An exposed phenylalanine, on a helix rich in charged side chains, marks this site on a bacterial DNA-binding transcriptional regulator of the MarR family. The binder is an antibody Fv. All structures and binding outcomes here come from computed predictions of the interface, not from measurement.

Target: MKTEDMLIGALLRVPAQAIQRRLIKGLNAAGFDELRLPHMAVLQFPGPDGARPGTIAERAGMSKQAINQLLRSLEGFGYIVRSDVPDEGRARIVRFTERGHAAFGKMVDLLRDIEDEWRAELGSERFAQLKELLFAVWDSPLVR

Starting design and first lead: VH: QVQLQESGAEVMKPGASVKISCKATGYTFTWYKMEWMKQRPGGGLEYIGEIFPVYGYAYYNEKFKGKATFTADTSSNTAYMQLSSLTSEDSAVYYCARRGGISGYWGQGTTLTVSS VL: DIELTQSPATLSVTPGDSVSLSCRASQSVDNQLHWYQQKSHEPPRLLIKYASQLESGIPSRFSGSGSGTDFTLSINSVETEDFGMYFCGQGLVLPYTFGGGTKLEIK

Backbone model:
């Protein structure tokens, strides 16, 4: 099969799915063995200051109902907590626990491990070019 | 070019506290973990823990909880490790290292001597 | 904590010899095993990452193999600058841990 026989959607999907599966396996092996593929959709989105479930849903591109189910699962495993926002009624902010921070930090480490492997396989210059092209699309009207 | 510059050697008395600095240049400080290791003469390396500056969150090896405290100053791109209640067991060389997947960039080491 | 056991503790060789250093983990670390060289009064220097990937700038006479629990660092035709301490380290499970080291010294 040649490059011109593949459409860009397929070329992106297979590597992205492989990365996600690798992240879950690595997180489980590192001691975060409750995490499953659906949790990857939301794990990165609370941010340093926390976030409301609606904001996380927007960032993840998912319905609020789907996000809330994942958040309940993560809360049950001890990765997040919800806290009230005193001045804005009963809006609850999702924040990482200590375990959540550790899991997120490990996810960042695993992503950098994957980049090191890809850089070794593709070559540093080609890998840098790939990232530049992906960023140009990521930060553009093409995805907005 | 990634560089990590640690503060100079320290000679301290038992019971004191010391703060070792690690100034980072050549990369985006906030988005890389900074790790700290201890090495006693003739001994192996021990992982003390790590801080993730963008979150300000730190992990500590259980052996060093209560001994070591990490902070990071994002305005000066400098990580700090404070060691408290020093004893002779704290005499060692202390390294900072940047985690980018693995610990590939290390500071030059800070020698701490705790003597009565 | 994951223990890493290195052997031998000391390896005495003549320049030009080929050597292998062993690192054994108390449980699987997958490919998250890295090799470092340390000379007197210097920080550790990364040689091999992820069990088998040569770090940029490291001579090709160094190689790594293994996965899971058993790992080997090989040096083909030792040179005089290669004498010093060698450590393995695992980066899978916190707290990360290091082996006790193998001293490579001139015979």
């Amino acid at each position: 099969m040649k490059t011109e026989d593949m459409l860009i959607g397929a070329l992106l999907r297979v590597p992205a799915q492989a990365i996600q599966r690798r992240l879950i396996k690595g997180l489980n092996a590192a001691g975060f063995d409750e995490l499953r593929l659906p949790h990857m959709a939301v794990l990165q989105f609370p941010g340093p200051d926390g976030a409301r479930p609606g904001t996380i849903a927007e960032r993840a591109g998912m319905s609020k109902q789907a996000i809330n189910q994942l958040l309940r699962s993560l809360e049950g495993f001890g990765y997040i907590v919800r806290s009230d926002v005193p001045d804005e009624g009963r809006a609850r902010i999702v924040r990482f626990t200590e375990r959540g921070h550790a899991a997120f930090g490990k996810m960042v480490d695993l992503l950098r491990d994957i980049e090191d492997e890809w850089r070794a396989e593709l070559g540093s210059e080609r890998f840098a070019q790939l990232k530049e092209l992906l960023f140009a699309v990521w930060d553009s009207p093409l995805v907005r | 070019q990634v560089q990590l510059q640690e503060s100079g050697a320290e000679v301290m008395k038992p019971g004191a506290s010391v703060k070792i600095s690690c100034k980072a240049t050549g990369y985006t400080f906030t988005w890389y973990k900074m790790e700290w290791m201890k090495q006693r003469p003739g001994g192996g390396l021990e992982y003390i823990g790590e801080i993730f500056p963008v979150y300000g969150y730190a992990y500590y090896n259980e052996k060093f909880k209560g001994k070591a405290t990490f902070t990071a100053d994002t305005s000066s791109n400098t990580a700090y490790m404070q060691l408290s209640s020093l004893t002779s067991e704290d005499s060692a060389v202390y390294y900072c290292a940047r985690r980018g997947g693995i610990s590939g960039y290390w500071g030059q080491g800070t020698t701490l001597t705790v003597s009565s | 904590d994951i223990e890493l056991t290195q052997s031998p503790a000391t390896l005495s060789v003549t320049p030009g010899d080929s050597v292998s250093l062993s690192c054994r983990a108390s449980q699987s670390v997958d490919n998250q095993l890295h090799w470092y060289q340390q000379k007197s009064h210097e920080p550790p220097r990364l040689l091999i990452k992820y069990a088998s990937q040569l770090e940029s700038g490291i001579p090709s006479r160094f190689s790594g193999s293994g996965s899971g629990t058993d790992f080997t660092l090989s040096i083909n035709s030792v040179e005089t600058e290669d004498f010093g301490m060698y450590f393995c380290g695992q980066g899978l499970v916190l707290p990360y841990t290091f082996g006790g080291g193998t001293k490579l010294e001139i015979k």

Numbering runs sequentially along each chain, not by an antibody scheme. Binder residues are marked VH or VL, and unmarked residues belong to the target.

## Candidate 1

VH p.Lys33Asn + p.Phe52Ile replaces a lysine that salt-bridges Asp109 and hydrogen-bonds to the Gly105 backbone, and a ring lying against Phe104 and Val108. Predicted binding is severely impaired. No reliable complex emerges, plausibly because asparagine lacks the charge and reach, and isoleucine the broad face.

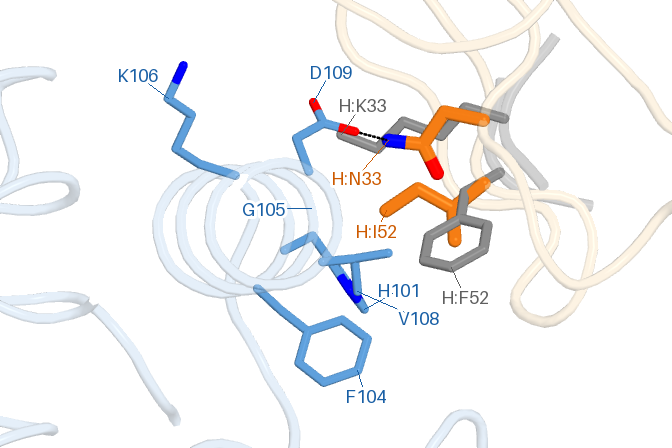
VH p.Lys33Asn + p.Phe52Ile beside Phe104, Val108 and Asp109, with old side chains gray, new ones orange and target residues blue. Here and below, any dashes link polar atoms that lie close in one sampled model; some don't hold up in repeat predictions, and the text doesn't count them.

## Candidate 2

VH p.Tyr55Ile + p.Tyr57Pro removes a tyrosine covering Gly47, Pro48, His101 and Phe104, and another meeting Glu98 and His101. The binder is expected to bind far less tightly. Its placement becomes uncertain. Lost aromatic surface could be responsible, as could proline distorting CDR-H2.

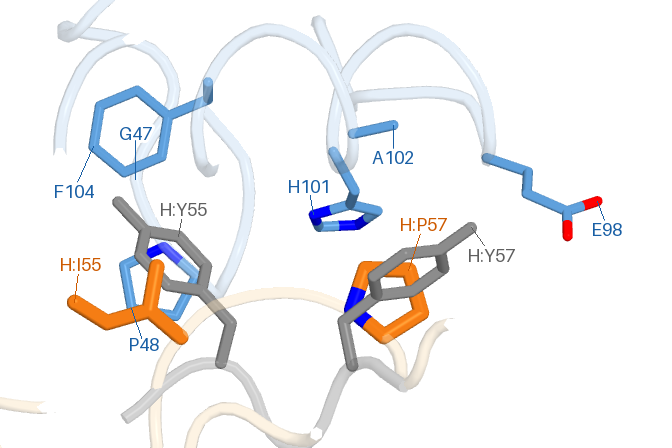
VH p.Tyr55Ile + p.Tyr57Pro laid onto the lead's pose, near Pro48, Glu98, His101 and Phe104.

## Candidate 3

VH p.Tyr57His + VL p.Val93Ile alters the tyrosine hydrogen-bonded to the Glu98 backbone and a valine resting on Ala30. The short version: much worse predicted binding. There is no dependable model to inspect. Histidine may be too short and polar to replace tyrosine, although the VL change could contribute.

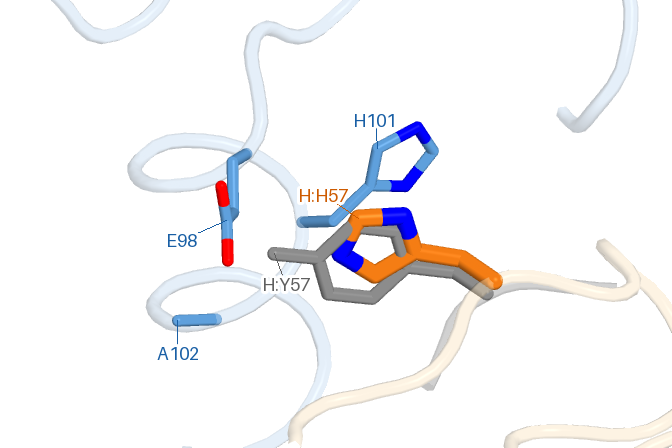
VH p.Tyr57His beside Glu98, His101 and Ala102.

## Candidate 4

VH p.Ala58Thr + p.Tyr59Ile changes residues with no steady hold on the target. With this pair, the complex is predicted to be more stable, and the candidate becomes the current lead.

VH Ile59 settles against Glu98, His101 and Ala102, while VH Thr58 only grazes Glu98. VH Lys65 gains a salt bridge to Glu98, and VL Leu92 reaches Ala30. Packing is lost between VH Tyr57 and Glu98, and between VL Tyr50 and Asp116. The compact isoleucine may fit the helix better than tyrosine, though neither change is tested alone.

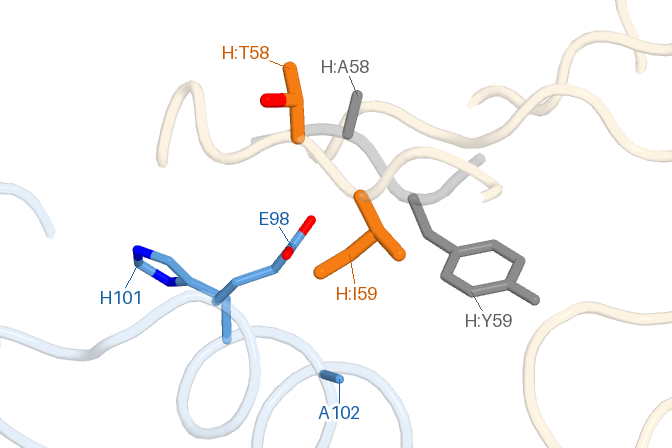
VH p.Ala58Thr + p.Tyr59Ile beside Glu98, His101 and Ala102.

## Candidate 5

VH p.Lys33Val + VL p.Tyr96Thr exchanges the lysine paired with Asp109 and a tyrosine brushing Lys106 and Asp109. The expected effect is that binding gets much weaker. Modelling finds no convincing arrangement, perhaps because valine cannot offset the aspartate's charge and threonine leaves a gap.

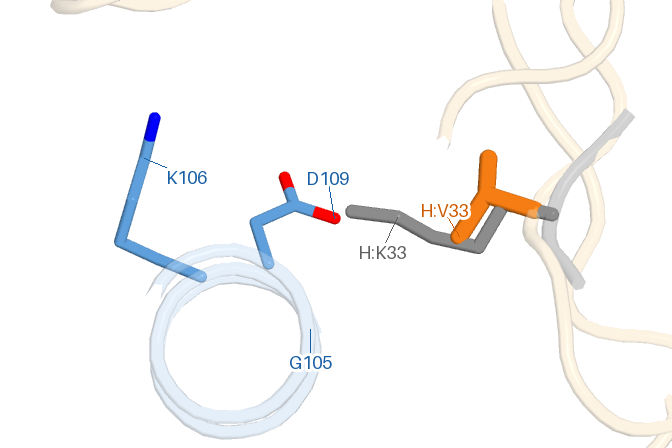
VH p.Lys33Val laid onto the lead's pose, near Gly105, Lys106 and Asp109.

## Candidate 6

VH p.Gly101Ser + VL p.Leu94Tyr replaces a glycine in faint contact with Asp109 and Asp113, and a leucine just reaching Ala102. The pair is expected to improve binding and is carried forward.

VL Tyr94 now rests against Ala102, while VH Ser101 only skims Asp113. VH Tyr57 gains Phe104, VH Ile59 eases off Glu98 and His101, and VH Arg99 no longer sits close to the similarly charged Lys106. Better coverage of Ala102 and less repulsion may both help.

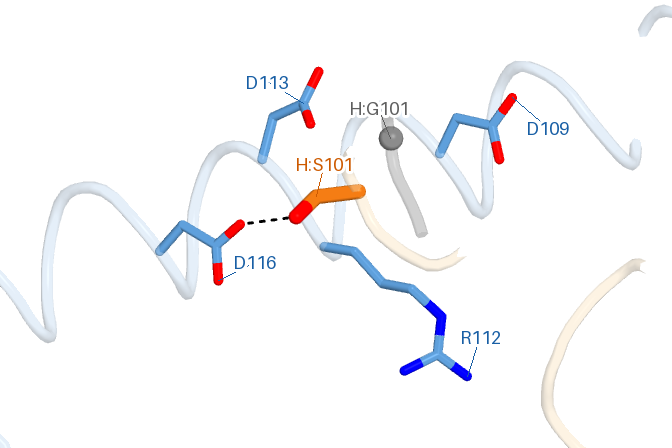
VH p.Gly101Ser near Asp109, Arg112, Asp113 and Asp116.

## Candidate 7

VH p.Gly100Lys + VL p.Gln32Glu puts charges at positions lightly touching Asp109 and Asp113, respectively. Binding is predicted to be impaired, so the current lead stays.

VH Lys100 forms a salt bridge with Asp116, and VL Glu32 with Lys106. However, the new lysine lies near Arg119, and VH Arg99 is again close to Lys106. Repulsion and the cost of stripping water from charges may outweigh the bridges.

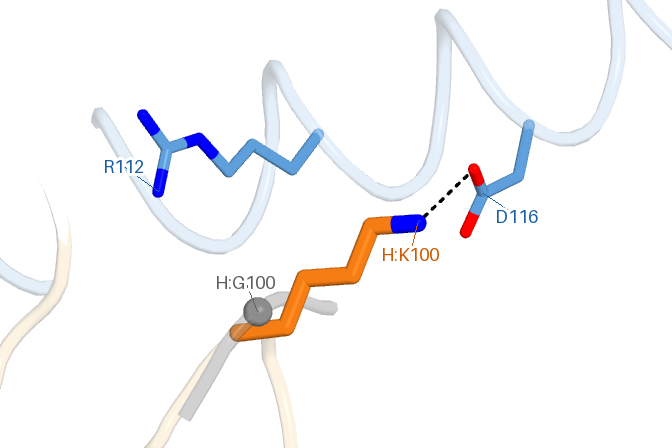
VH p.Gly100Lys near Arg112 and Asp116.

## Candidate 8

VH p.Thr30Ala + VL p.Asp30Ser changes a threonine without lasting target contact and an aspartate that grazes Ala29. The binder is expected to bind more tightly, making this the current lead.

Neither new residue steadily touches the target, although VH Tyr32 gains a hydrogen bond to Arg112 that the starting design also has. Contacts at the changed positions do not explain the gain.

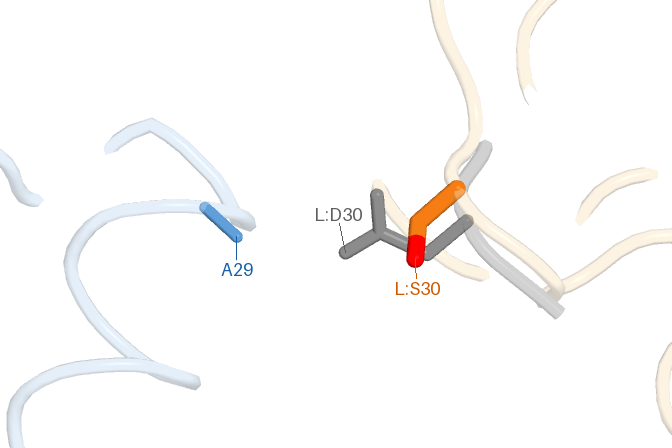
VL p.Asp30Ser near Ala29.

## Candidate 9

VH p.Tyr55Glu + p.Ser101Ala removes the ring over Pro48 and Phe104, and a serine that by now hydrogen-bonds to Asp113. In short, modelled binding is much worse. No trustworthy complex results. A carboxylate probably suits that nonpolar patch poorly, and alanine has no hydroxyl to offer Asp113.

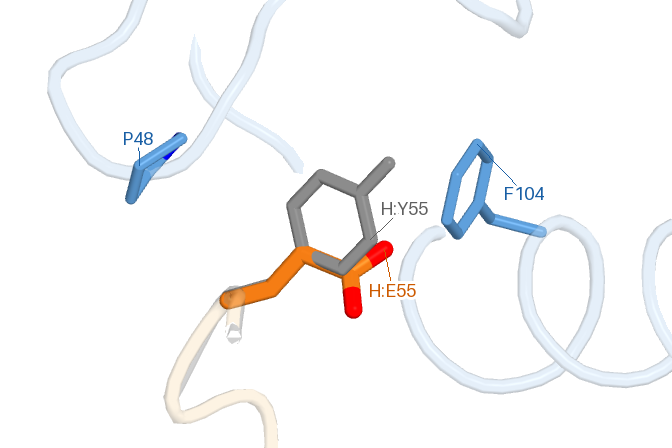
VH p.Tyr55Glu laid onto the lead's pose, beside Pro48 and Phe104.

## Candidate 10

VH p.Lys33Ser + VL p.Tyr96His replaces the partner of Gly105 and Asp109, and a tyrosine now hydrogen-bonded to Lys106. With these changes, the complex is predicted to be far less stable. Its geometry is unresolved. Loss of the Asp109 salt bridge is again a suspect, as with asparagine and valine.

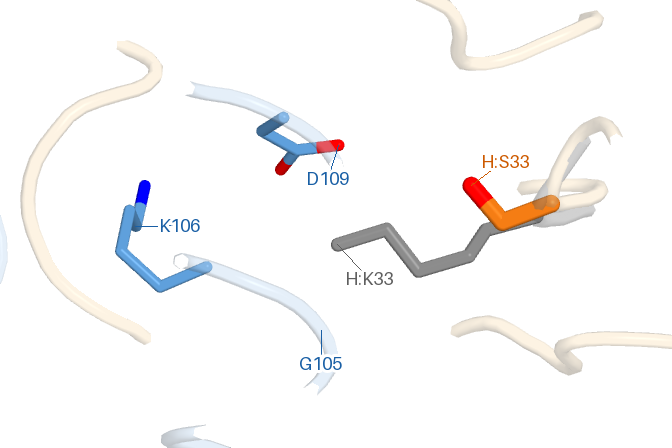
VH p.Lys33Ser beside Gly105, Lys106 and Asp109.

## Candidate 11

VH p.Ile59Lys + p.Ser101His swaps the isoleucine against Ala102 and the serine bonded to Asp113. The predicted effect is that binding gets much weaker. The binder cannot be placed reliably. Lysine may bring charge into a nonpolar contact, and histidine may crowd the space that serine fits.

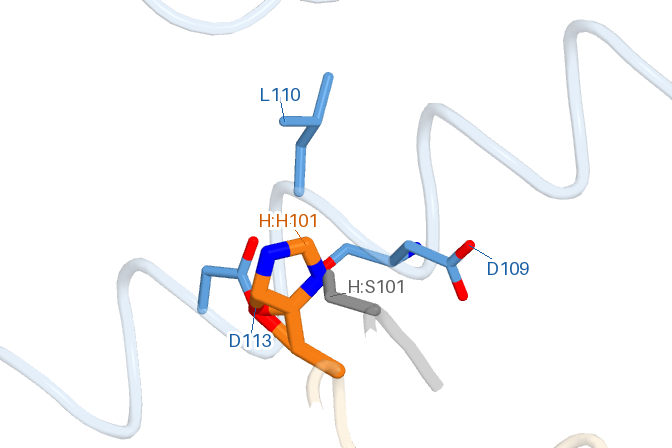
VH p.Ser101His near Asp109, Leu110 and Asp113.

## Candidate 12

VL p.Tyr94Pro + p.Tyr96Phe alters the tyrosines that cover Ala102 and hydrogen-bond to Lys106, respectively. This is expected to weaken binding greatly. With no credible pose, the reasons are tentative: proline may reshape CDR-L3, and phenylalanine lacks the hydrogen-bonding hydroxyl.

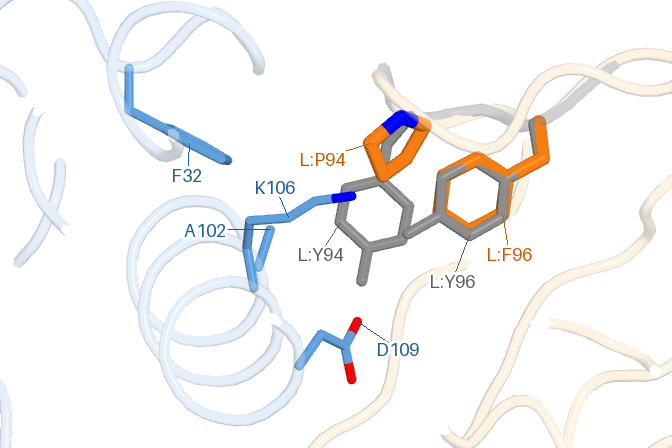
VL p.Tyr94Pro + p.Tyr96Phe laid onto the lead's pose, near Phe32, Ala102, Lys106 and Asp109.

## Candidate 13

VH p.Ile59Arg + p.Gly100Leu enlarges the residue on Ala102 and the glycine skimming Asp109. Computed binding is sharply impaired. The new contacts cannot be established. Arginine, like lysine, may be too long and charged here, and leucine may find no room in CDR-H3.

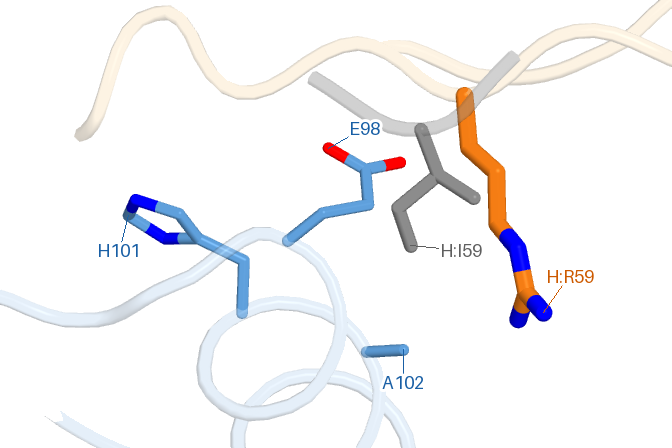
VH p.Ile59Arg beside Glu98, His101 and Ala102.

## Candidate 14

VH p.Tyr57Phe + VL p.Val93Ile changes the valine on Ala30 and a tyrosine that now hydrogen-bonds to the Gly47 backbone while contacting Phe96, His101 and Phe104. The binder is expected to bind less tightly, and the current lead stays.

VH Phe57 keeps the aromatic neighbours but trades Gly47 for Pro48, while VL Ile93 still meets Ala30. The missing hydrogen bond is a plausible cause, but the isoleucine, shared with candidate 3, cannot be excluded.

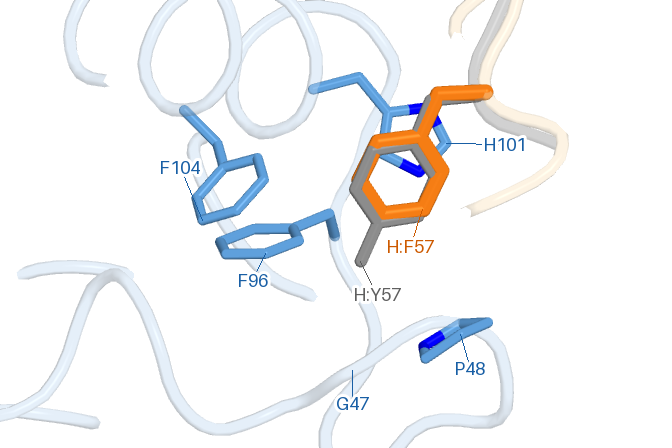
VH p.Tyr57Phe among Gly47, Pro48, Phe96, His101 and Phe104.

## The final design and what the target wants

Candidate 8 is the best overall, with far better predicted binding than the start. It carries VH p.Thr30Ala + p.Ala58Thr + p.Tyr59Ile + p.Gly101Ser and VL p.Asp30Ser + p.Leu94Tyr.

Final design: VH: QVQLQESGAEVMKPGASVKISCKATGYTFAWYKMEWMKQRPGGGLEYIGEIFPVYGYTIYNEKFKGKATFTADTSSNTAYMQLSSLTSEDSAVYYCARRGSISGYWGQGTTLTVSS VL: DIELTQSPATLSVTPGDSVSLSCRASQSVSNQLHWYQQKSHEPPRLLIKYASQLESGIPSRFSGSGSGTDFTLSINSVETEDFGMYFCGQGLVYPYTFGGGTKLEIK

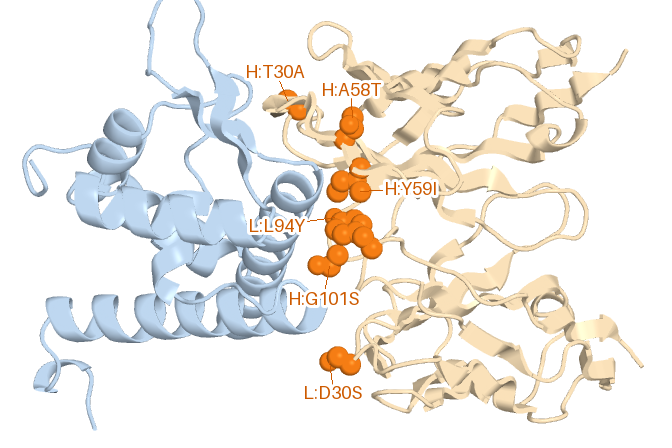
The final complex, with the target pale blue, the binder pale orange and side chains that differ from the start as orange spheres.

Because every change comes paired, single-position preferences are inferences. The predictions favor aromatic VH Phe52, VH Tyr55 and VH Tyr57 around Phe104. They also favor uncharged packing against the target's alanines, with VH Ile59 and VL Tyr94 on Ala102, and VL Leu92 and VL Val93 over the Ala29 and Ala30 patch.

Among polar contacts, they favor VH Lys33 at Asp109, VH Lys65 at Glu98, and hydroxyl-bearing partners for the other charges: VL Tyr96 for Lys106, VH Tyr32 for Arg112, and VH Ser101 and VL Tyr50 for Asp113.

They disfavor removing VH Lys33 or the rings around Phe104, putting proline in the contacting loops, placing long cations at VH 59, and adding bulk at VH 100 or VH 101. Even new salt bridges can accompany weaker predicted binding when like charges end up close together.